The target was a Veg family protein from Bacillota, possibly a single domain of it. Its binding site consisted mostly of strand residues, with a few from the adjoining loops. The binder was a helical, 92-residue minibinder.

Target sequence: MRKAKLQLEAVKAALEKMRGEYVVMNINRGRNKFERAEGVLTDLYPSIFTVVSDGKVTSYSYNDILSRNIRFCAKK

Starting binder: SDEALFAEFLRNFRIFKRNLRSVRENGEVDEKLNAKFNKRSAKIMQAFFSFARKQGVSMRHEGLAALLAKIRKDPKLKAEFLKHMREYLASQ

Modelled complex:
Amino acid sequence: MRKAKLQLEAVKAALEKMRGEYVVMNINRGRNKFERAEGVLTDLYPSIFTVVSDGKVTSYSYNDILSRNIRFCAKK
Amino acid sequence: SDEALFAEFLRNFRIFKRNLRSVRENGEVDEKLNAKFNKRSAKIMQAFFSFARKQGVSMRHEGLAALLAKIRKDPKLKAEFLKHMREYLASQ
Repeated sequence: MRKAKLQLEAVKAALEKMRGEYVVMNINRGRNKFERAEGVLTDLYPSIFTVVSDGKVTSYSYNDILSRNIRFCAKK
Repeated sequence: SDEALFAEFLRNFRIFKRNLRSVRENGEVDEKLNAKFNKRSAKIMQAFFSFARKQGVSMRHEGLAALLAKIRKDPKLKAEFLKHMREYLASQ
């Protein structure tokens, strides 16, 4: 079932609404590695976005959201 | 002192800006720059982002830089920022 373009647009729209907000992400790295990342979503580039935590910058691909390697968690 | 605290903030802000430039120009984060942030410098940056959100500025690098420029020009805003930072640091 092809939904990739609609899902990408939905991801970008959701991230745009979240810009400047503190976000919490769960990142599946495989090999029993399970990372939690959090920070302020600052910039959206064509293929990646940036999250800044404690002055440290991290970038993530929209494709990692589409593949469910990154999932946003509720704040709290 | 207020001047020492502001200088400490500026050092951290410059590292942050340099890293955002690395992403913009090279497509990748500079992990050596990230490694310069210890627990205290991280809280200083958290306080700045908290203040920026309160001021309603764009949380993009351009909006954050514009806020800093305003802070440097306006002694009342600078005092408000440093008060916010002290309170933020004390809350932990």

On the target, the site took in Arg19 to Tyr22, parts of the stretch from Val40 to Thr50, and Val52 to Ser59, where Asp54 and Gly55 formed a loop between strands. Nothing here was measured experimentally; all structures and binding effects were computational predictions. Each mutant was built on the working design, the best at that point, and compared with it.

## Mutant 1: Arg53Lys

Arg53Lys was predicted to disfavor complex formation, so it was dropped. Arg53, in the binder's third helix, had hydrogen-bonded to the backbone of target Gly20, whereas the mutant could not be placed reliably. Lysine kept the charge, suggesting that arginine's reach or hydrogen-bonding geometry mattered.

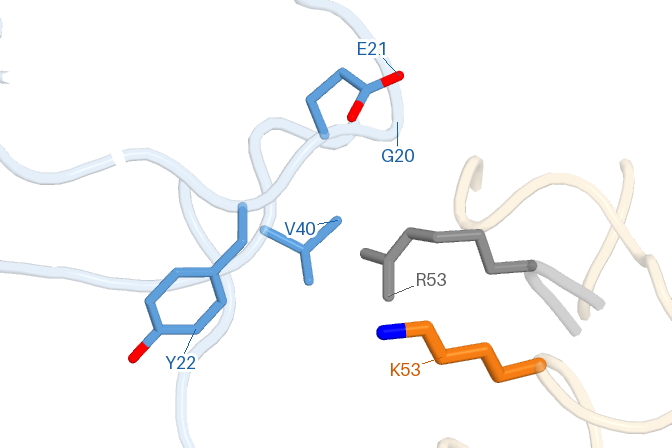
Arg53Lys near target Gly20, Glu21, Tyr22 and Val40, with the old side chain gray, the new one orange and target residues blue. Dashes in these pictures mark polar contacts in a single prediction; the text counts only contacts that most of the models share.

## Mutant 2: Met59Ala

Modelling placed Met59Ala below the working design, and methionine stayed. From a binder loop, Met59 had rested against target Gly20 and Val40. The mutant's position was uncertain, but alanine was probably too short to cover that nonpolar patch.

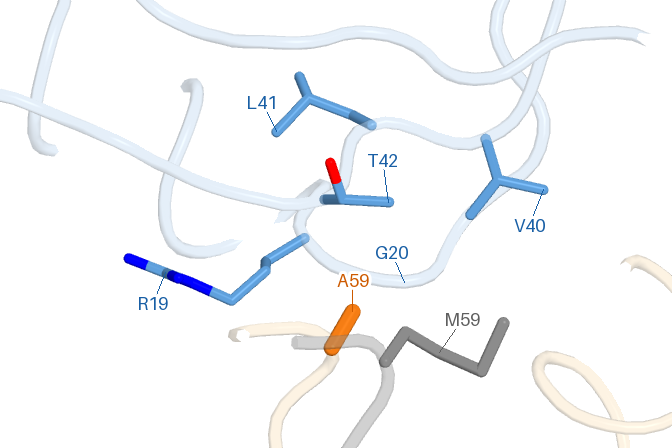
Met59Ala beside target Arg19, Gly20, Val40, Leu41 and Thr42.

## Mutant 3: Ala42Glu

The Ala42Glu mutant's predicted binding fell far short of the working design's, and it was discarded. Ala42, in the third helix, had sat against target Asp54. No dependable arrangement emerged with glutamate, which plausibly brought both bulk and a repelling charge to that aspartate.

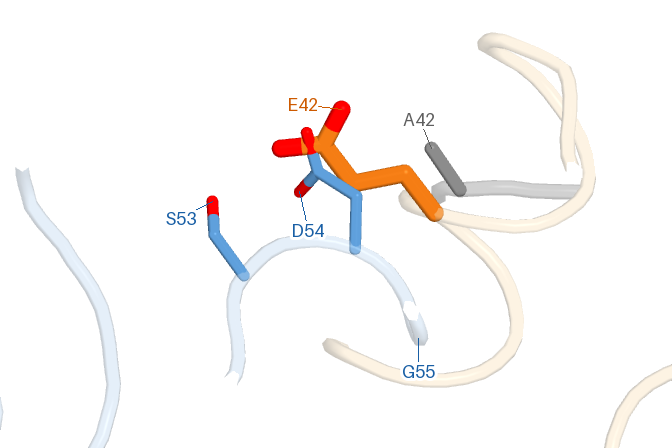
Ala42Glu laid onto the earlier design's pose, with target Ser53, Asp54 and Gly55.

## Mutant 4: Val29Ile

Val29Ile was predicted to bind far less favorably and was set aside. The binder's loop residue Val29 had nestled against target Val57 and Thr58, while the mutant found no convincing fit. Isoleucine is similarly hydrophobic and branched, so its extra carbon may have crowded a snug contact.

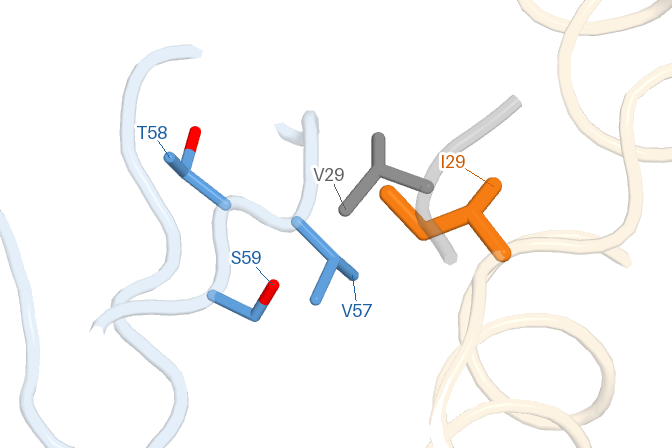
Val29Ile next to target Val57, Thr58 and Ser59.

## Mutant 5: Gln46Asn

Gln46Asn brought a large predicted gain of affinity and entered the working design. Gln46, in the third helix, had hydrogen-bonded to target Asp54. Asparagine kept that interaction and also bonded to the aspartate's backbone. Shortening the side chain by one carbon apparently positioned the amide better for this loop, and left it less flexibility to lose on binding.

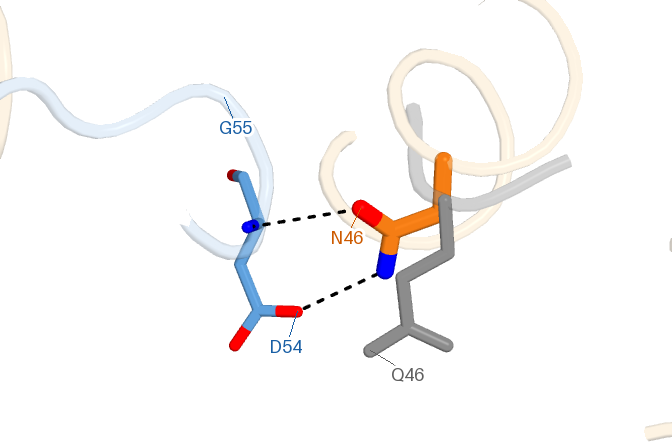
Gln46Asn with target Asp54 and Gly55.

## Mutant 6: Phe37Trp

With Phe37Trp, computed affinity worsened sharply, and the mutation was not kept. Phe37, in the loop between the binder's second and third helices, had lain across target Gly55 and Lys56. Glycine leaves backbone exposed for a flat ring to cover. Tryptophan gave no trustworthy complex, perhaps because its larger ring system did not fit.

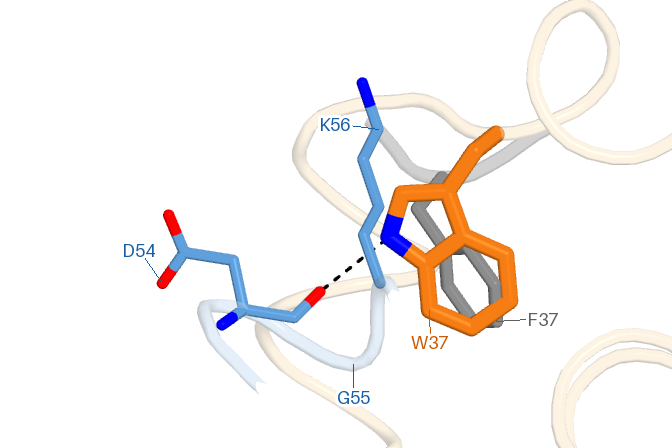
Phe37Trp alongside target Asp54, Gly55 and Lys56.

## Mutant 7: Phe37His

Phe37His appeared in the models to strongly disfavor complex formation, so phenylalanine remained. Again the placement was unresolved, leaving no clear replacement for the contact with target Gly55 and Lys56. Histidine is smaller and more polar, and together with tryptophan it suggested that size and hydrophobicity mattered beyond simply having an aromatic ring.

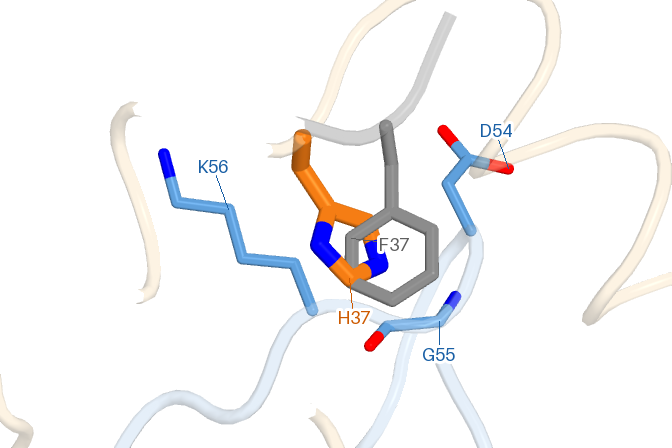
Phe37His alongside target Asp54, Gly55 and Lys56.

## Mutant 8: Asn34Leu

The calculations put Asn34Leu far below the working design, and it went no further. Asn34, in the second helix, had touched target Lys56 and hydrogen-bonded to the backbone of Val57. The mutant's binding mode was unclear, but leucine's side chain cannot hydrogen-bond and would probably have left that backbone group without a partner.

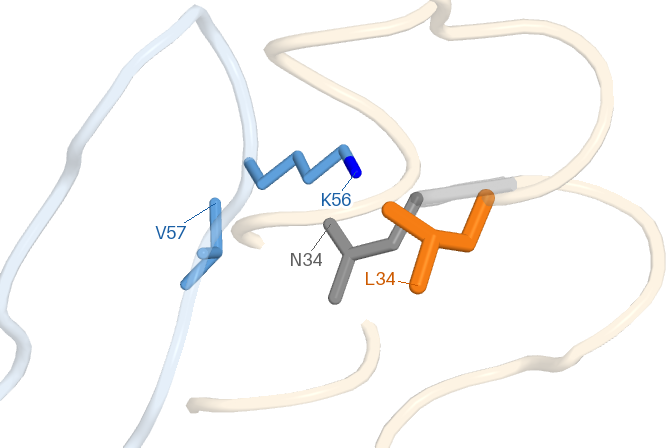
Asn34Leu laid onto the earlier design's pose, with target Lys56 and Val57.

## Mutant 9: Val23Ala

Val23Ala outperformed the working design in predicted binding and was carried forward with Asn46. Val23, in the first helix, had been in contact with target Tyr45 and Thr50. Alanine only grazed those residues and Ile48, but binder Leu20 gained contact with Thr50. Trimming one side chain may have let the helix settle so that its neighbor fitted better.

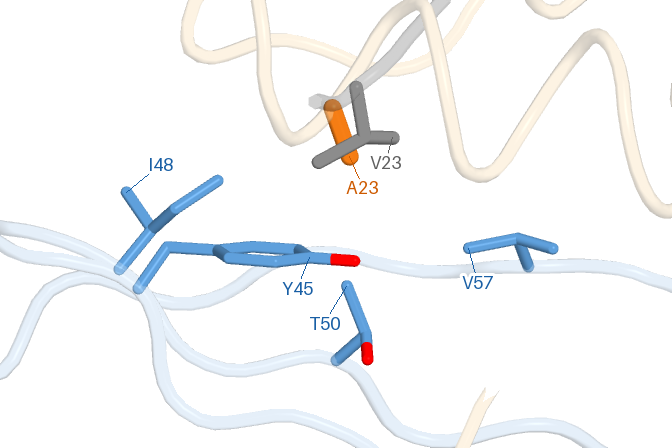
Val23Ala among target Tyr45, Ile48, Thr50 and Val57.

## Mutant 10: Val29Leu

The Val29Leu mutant was computed to bind much less favorably, so valine was retained. Where the binder's valine had met target Val57 and Thr58, leucine yielded no well-defined complex. Like isoleucine it adds a carbon, and moving the branch point did not help, which pointed to limited room.

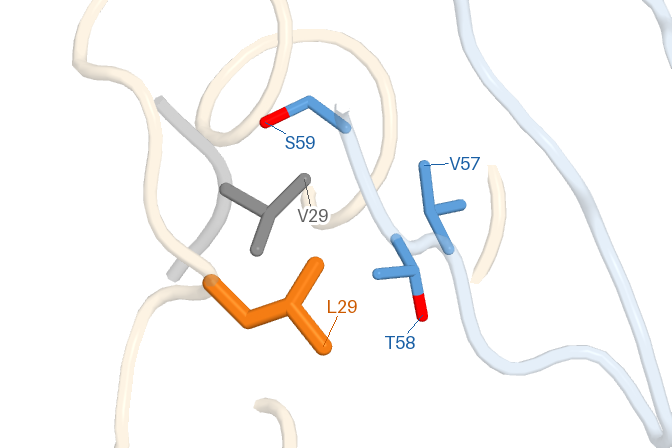
Val29Leu laid onto the earlier design's pose, with target Val57, Thr58 and Ser59.

## Mutant 11: Gly27Trp

The prediction for Gly27Trp was a loss of affinity, and it was left out. Gly27, in a binder loop, had only skimmed target Ile48 and Ser59, whereas tryptophan lay against Pro46, Ser47 and Ile48. The added contact did not explain the loss. Possibly the loop needed a backbone shape that glycine adopts more easily.

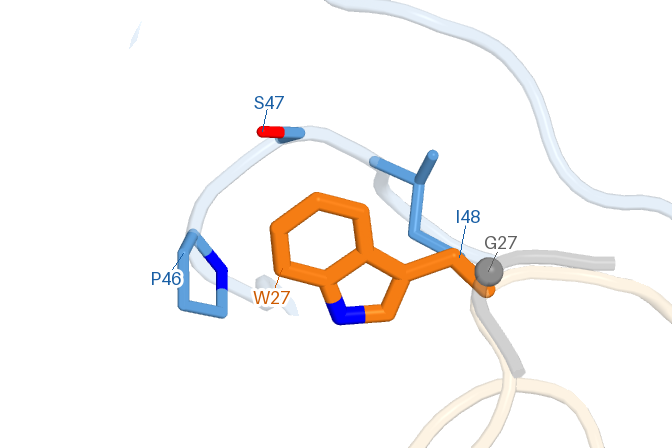
Gly27Trp by target Pro46, Ser47 and Ile48.

## Mutant 12: Val29Ile

Val29Ile, now combined with Asn46 and Ala23, greatly worsened computed affinity and was again dropped. This time the contacts could be read: isoleucine still met target Val57 but lost Thr58. Elsewhere, binder Phe49 lost contact with target Val40, while binder Arg60 gained a salt bridge to target Glu16. The larger residue seemed to shift the binder, at a cost the salt bridge did not repay.

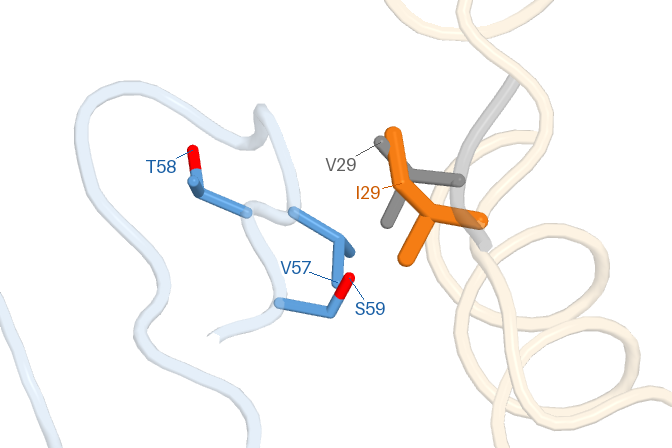
Val29Ile next to target Val57, Thr58 and Ser59.

## Mutant 13: Asn34Glu

Asn34Glu was expected to hinder complex formation severely, so asparagine stayed. A negative charge near target Lys56 might have looked attractive, but the mutant had no credible docked arrangement. Glutamate's carboxylate, like leucine's side chain, cannot donate a hydrogen bond, so both results suggested that the amide's bond to the target's Val57 backbone was important.

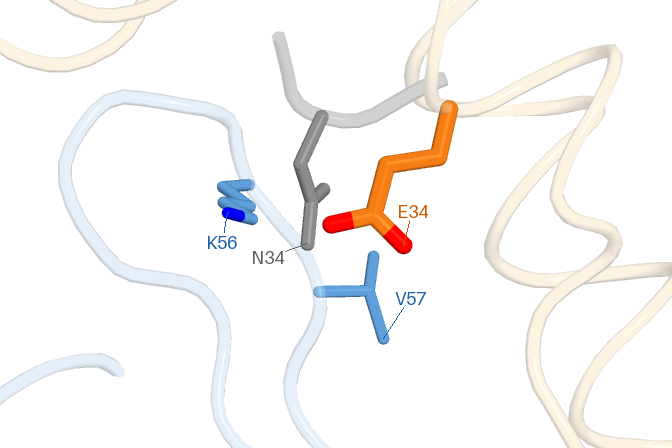
Asn34Glu with target Lys56 and Val57.

## Mutant 14: Phe16Asn

Modelled against the target, Phe16Asn ranked far below the working design and was discarded. Phe16, in the first helix, had covered target Val52 and Val57. The mutant's orientation was left in doubt, and a small polar amide was presumably a poor substitute for a ring on those hydrophobic side chains.

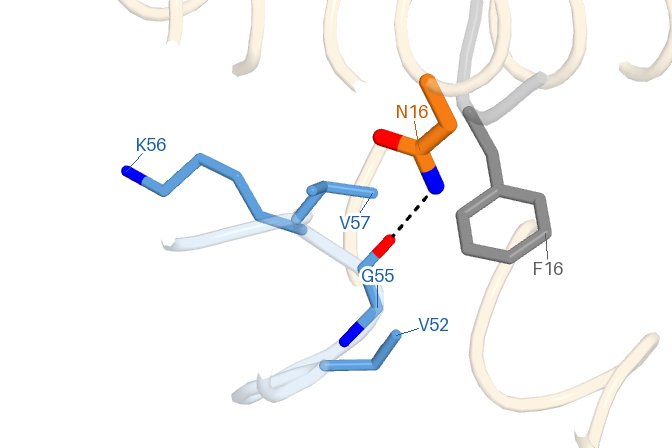
Phe16Asn near target Val52, Gly55, Lys56 and Val57.

## Mutant 15: Glu28Asp

The predicted binding of Glu28Asp roughly matched the working design's, which stayed unchanged. Both residues at this binder loop position merely brushed target Ser59. With the charge preserved and so little contact at stake, side-chain length appeared to matter little.

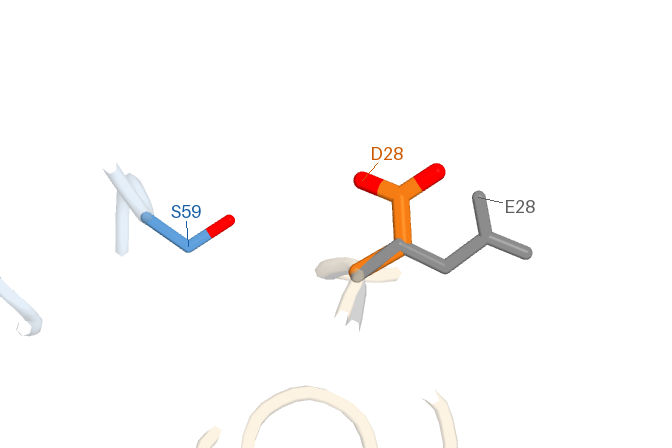
Glu28Asp beside target Ser59.

## Mutant 16: Ala42Gly

Ala42Gly was predicted to bind more favorably and joined the working design. The binder's alanine had pressed against target Asp54, whereas glycine made only slight contact with Asp54 and Gly55. Further along the third helix, binder Phe49 gained contact with target Thr42. Glycine usually costs helix stability, but here the extra room may have allowed better seating, consistent with the earlier result for bulky glutamate.

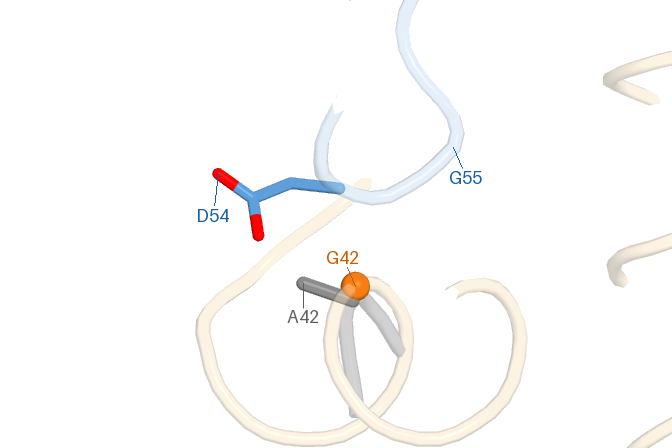
Ala42Gly with target Asp54 and Gly55.

## Mutant 17: Arg60Ser

Arg60Ser left predicted affinity about the same and was not adopted. Arg60, in a binder loop, had leaned against target Arg19 despite their like charges. Serine came only lightly into contact with target Arg19, Thr42 and Asp43. Relief of repulsion may have offset the lost packing, or neither contributed much.

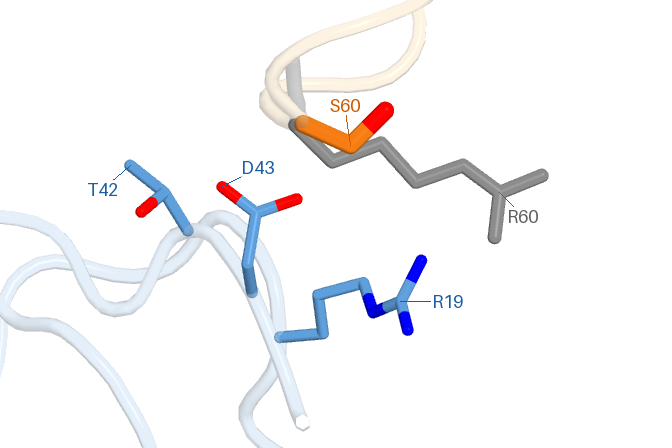
Arg60Ser near target Arg19, Thr42 and Asp43.

## The resulting design

The best design was mutant 16, which carried Val23Ala, Ala42Gly and Gln46Asn. Its predicted binding was far better than the starting binder's, and its interface was modelled with confidence.

Final binder: SDEALFAEFLRNFRIFKRNLRSARENGEVDEKLNAKFNKRSGKIMNAFFSFARKQGVSMRHEGLAALLAKIRKDPKLKAEFLKHMREYLASQ

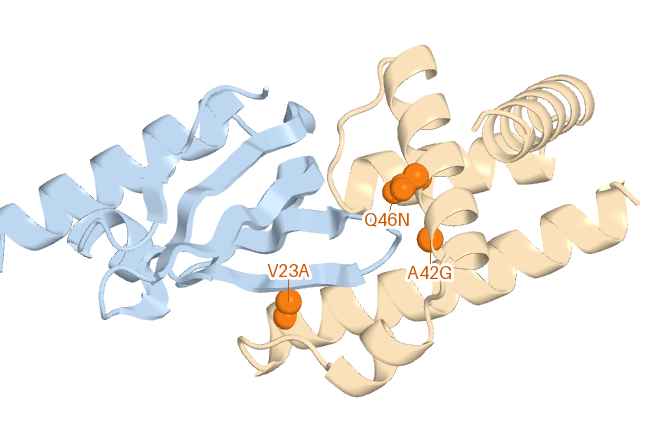
The whole final complex, with the target pale blue, the binder pale orange and the side chains that differ from the start as orange spheres.

## What the predictions favored

The predictions favored close-fitting hydrophobic cover for the target's strands: binder Phe16 over Val52 and Val57, Val29 against Val57 and Thr58, and Met59 against Gly20 and Val40. Binder Phe37 suited the flat surface around target Gly55 and Lys56. Binder Leu20 and Phe49 added packing, though neither was mutated.

The favored polar side chains were those that reached the target's backbone: binder Asn34 to Val57, Asn46 to Asp54, and Arg53 to Gly20. Small residues were preferred at binder positions 23 and 42, apparently because they let nearby hydrophobic side chains make fuller contact, while positions 28 and 60 tolerated the substitutions tried.

The changes to avoid, by these predictions, were enlarging binder Val29 or Gly27, bringing a bulky acid up to target Asp54, shortening Met59, and replacing Phe16, Phe37, Asn34 or Arg53 with side chains that lacked their shape or hydrogen-bonding pattern.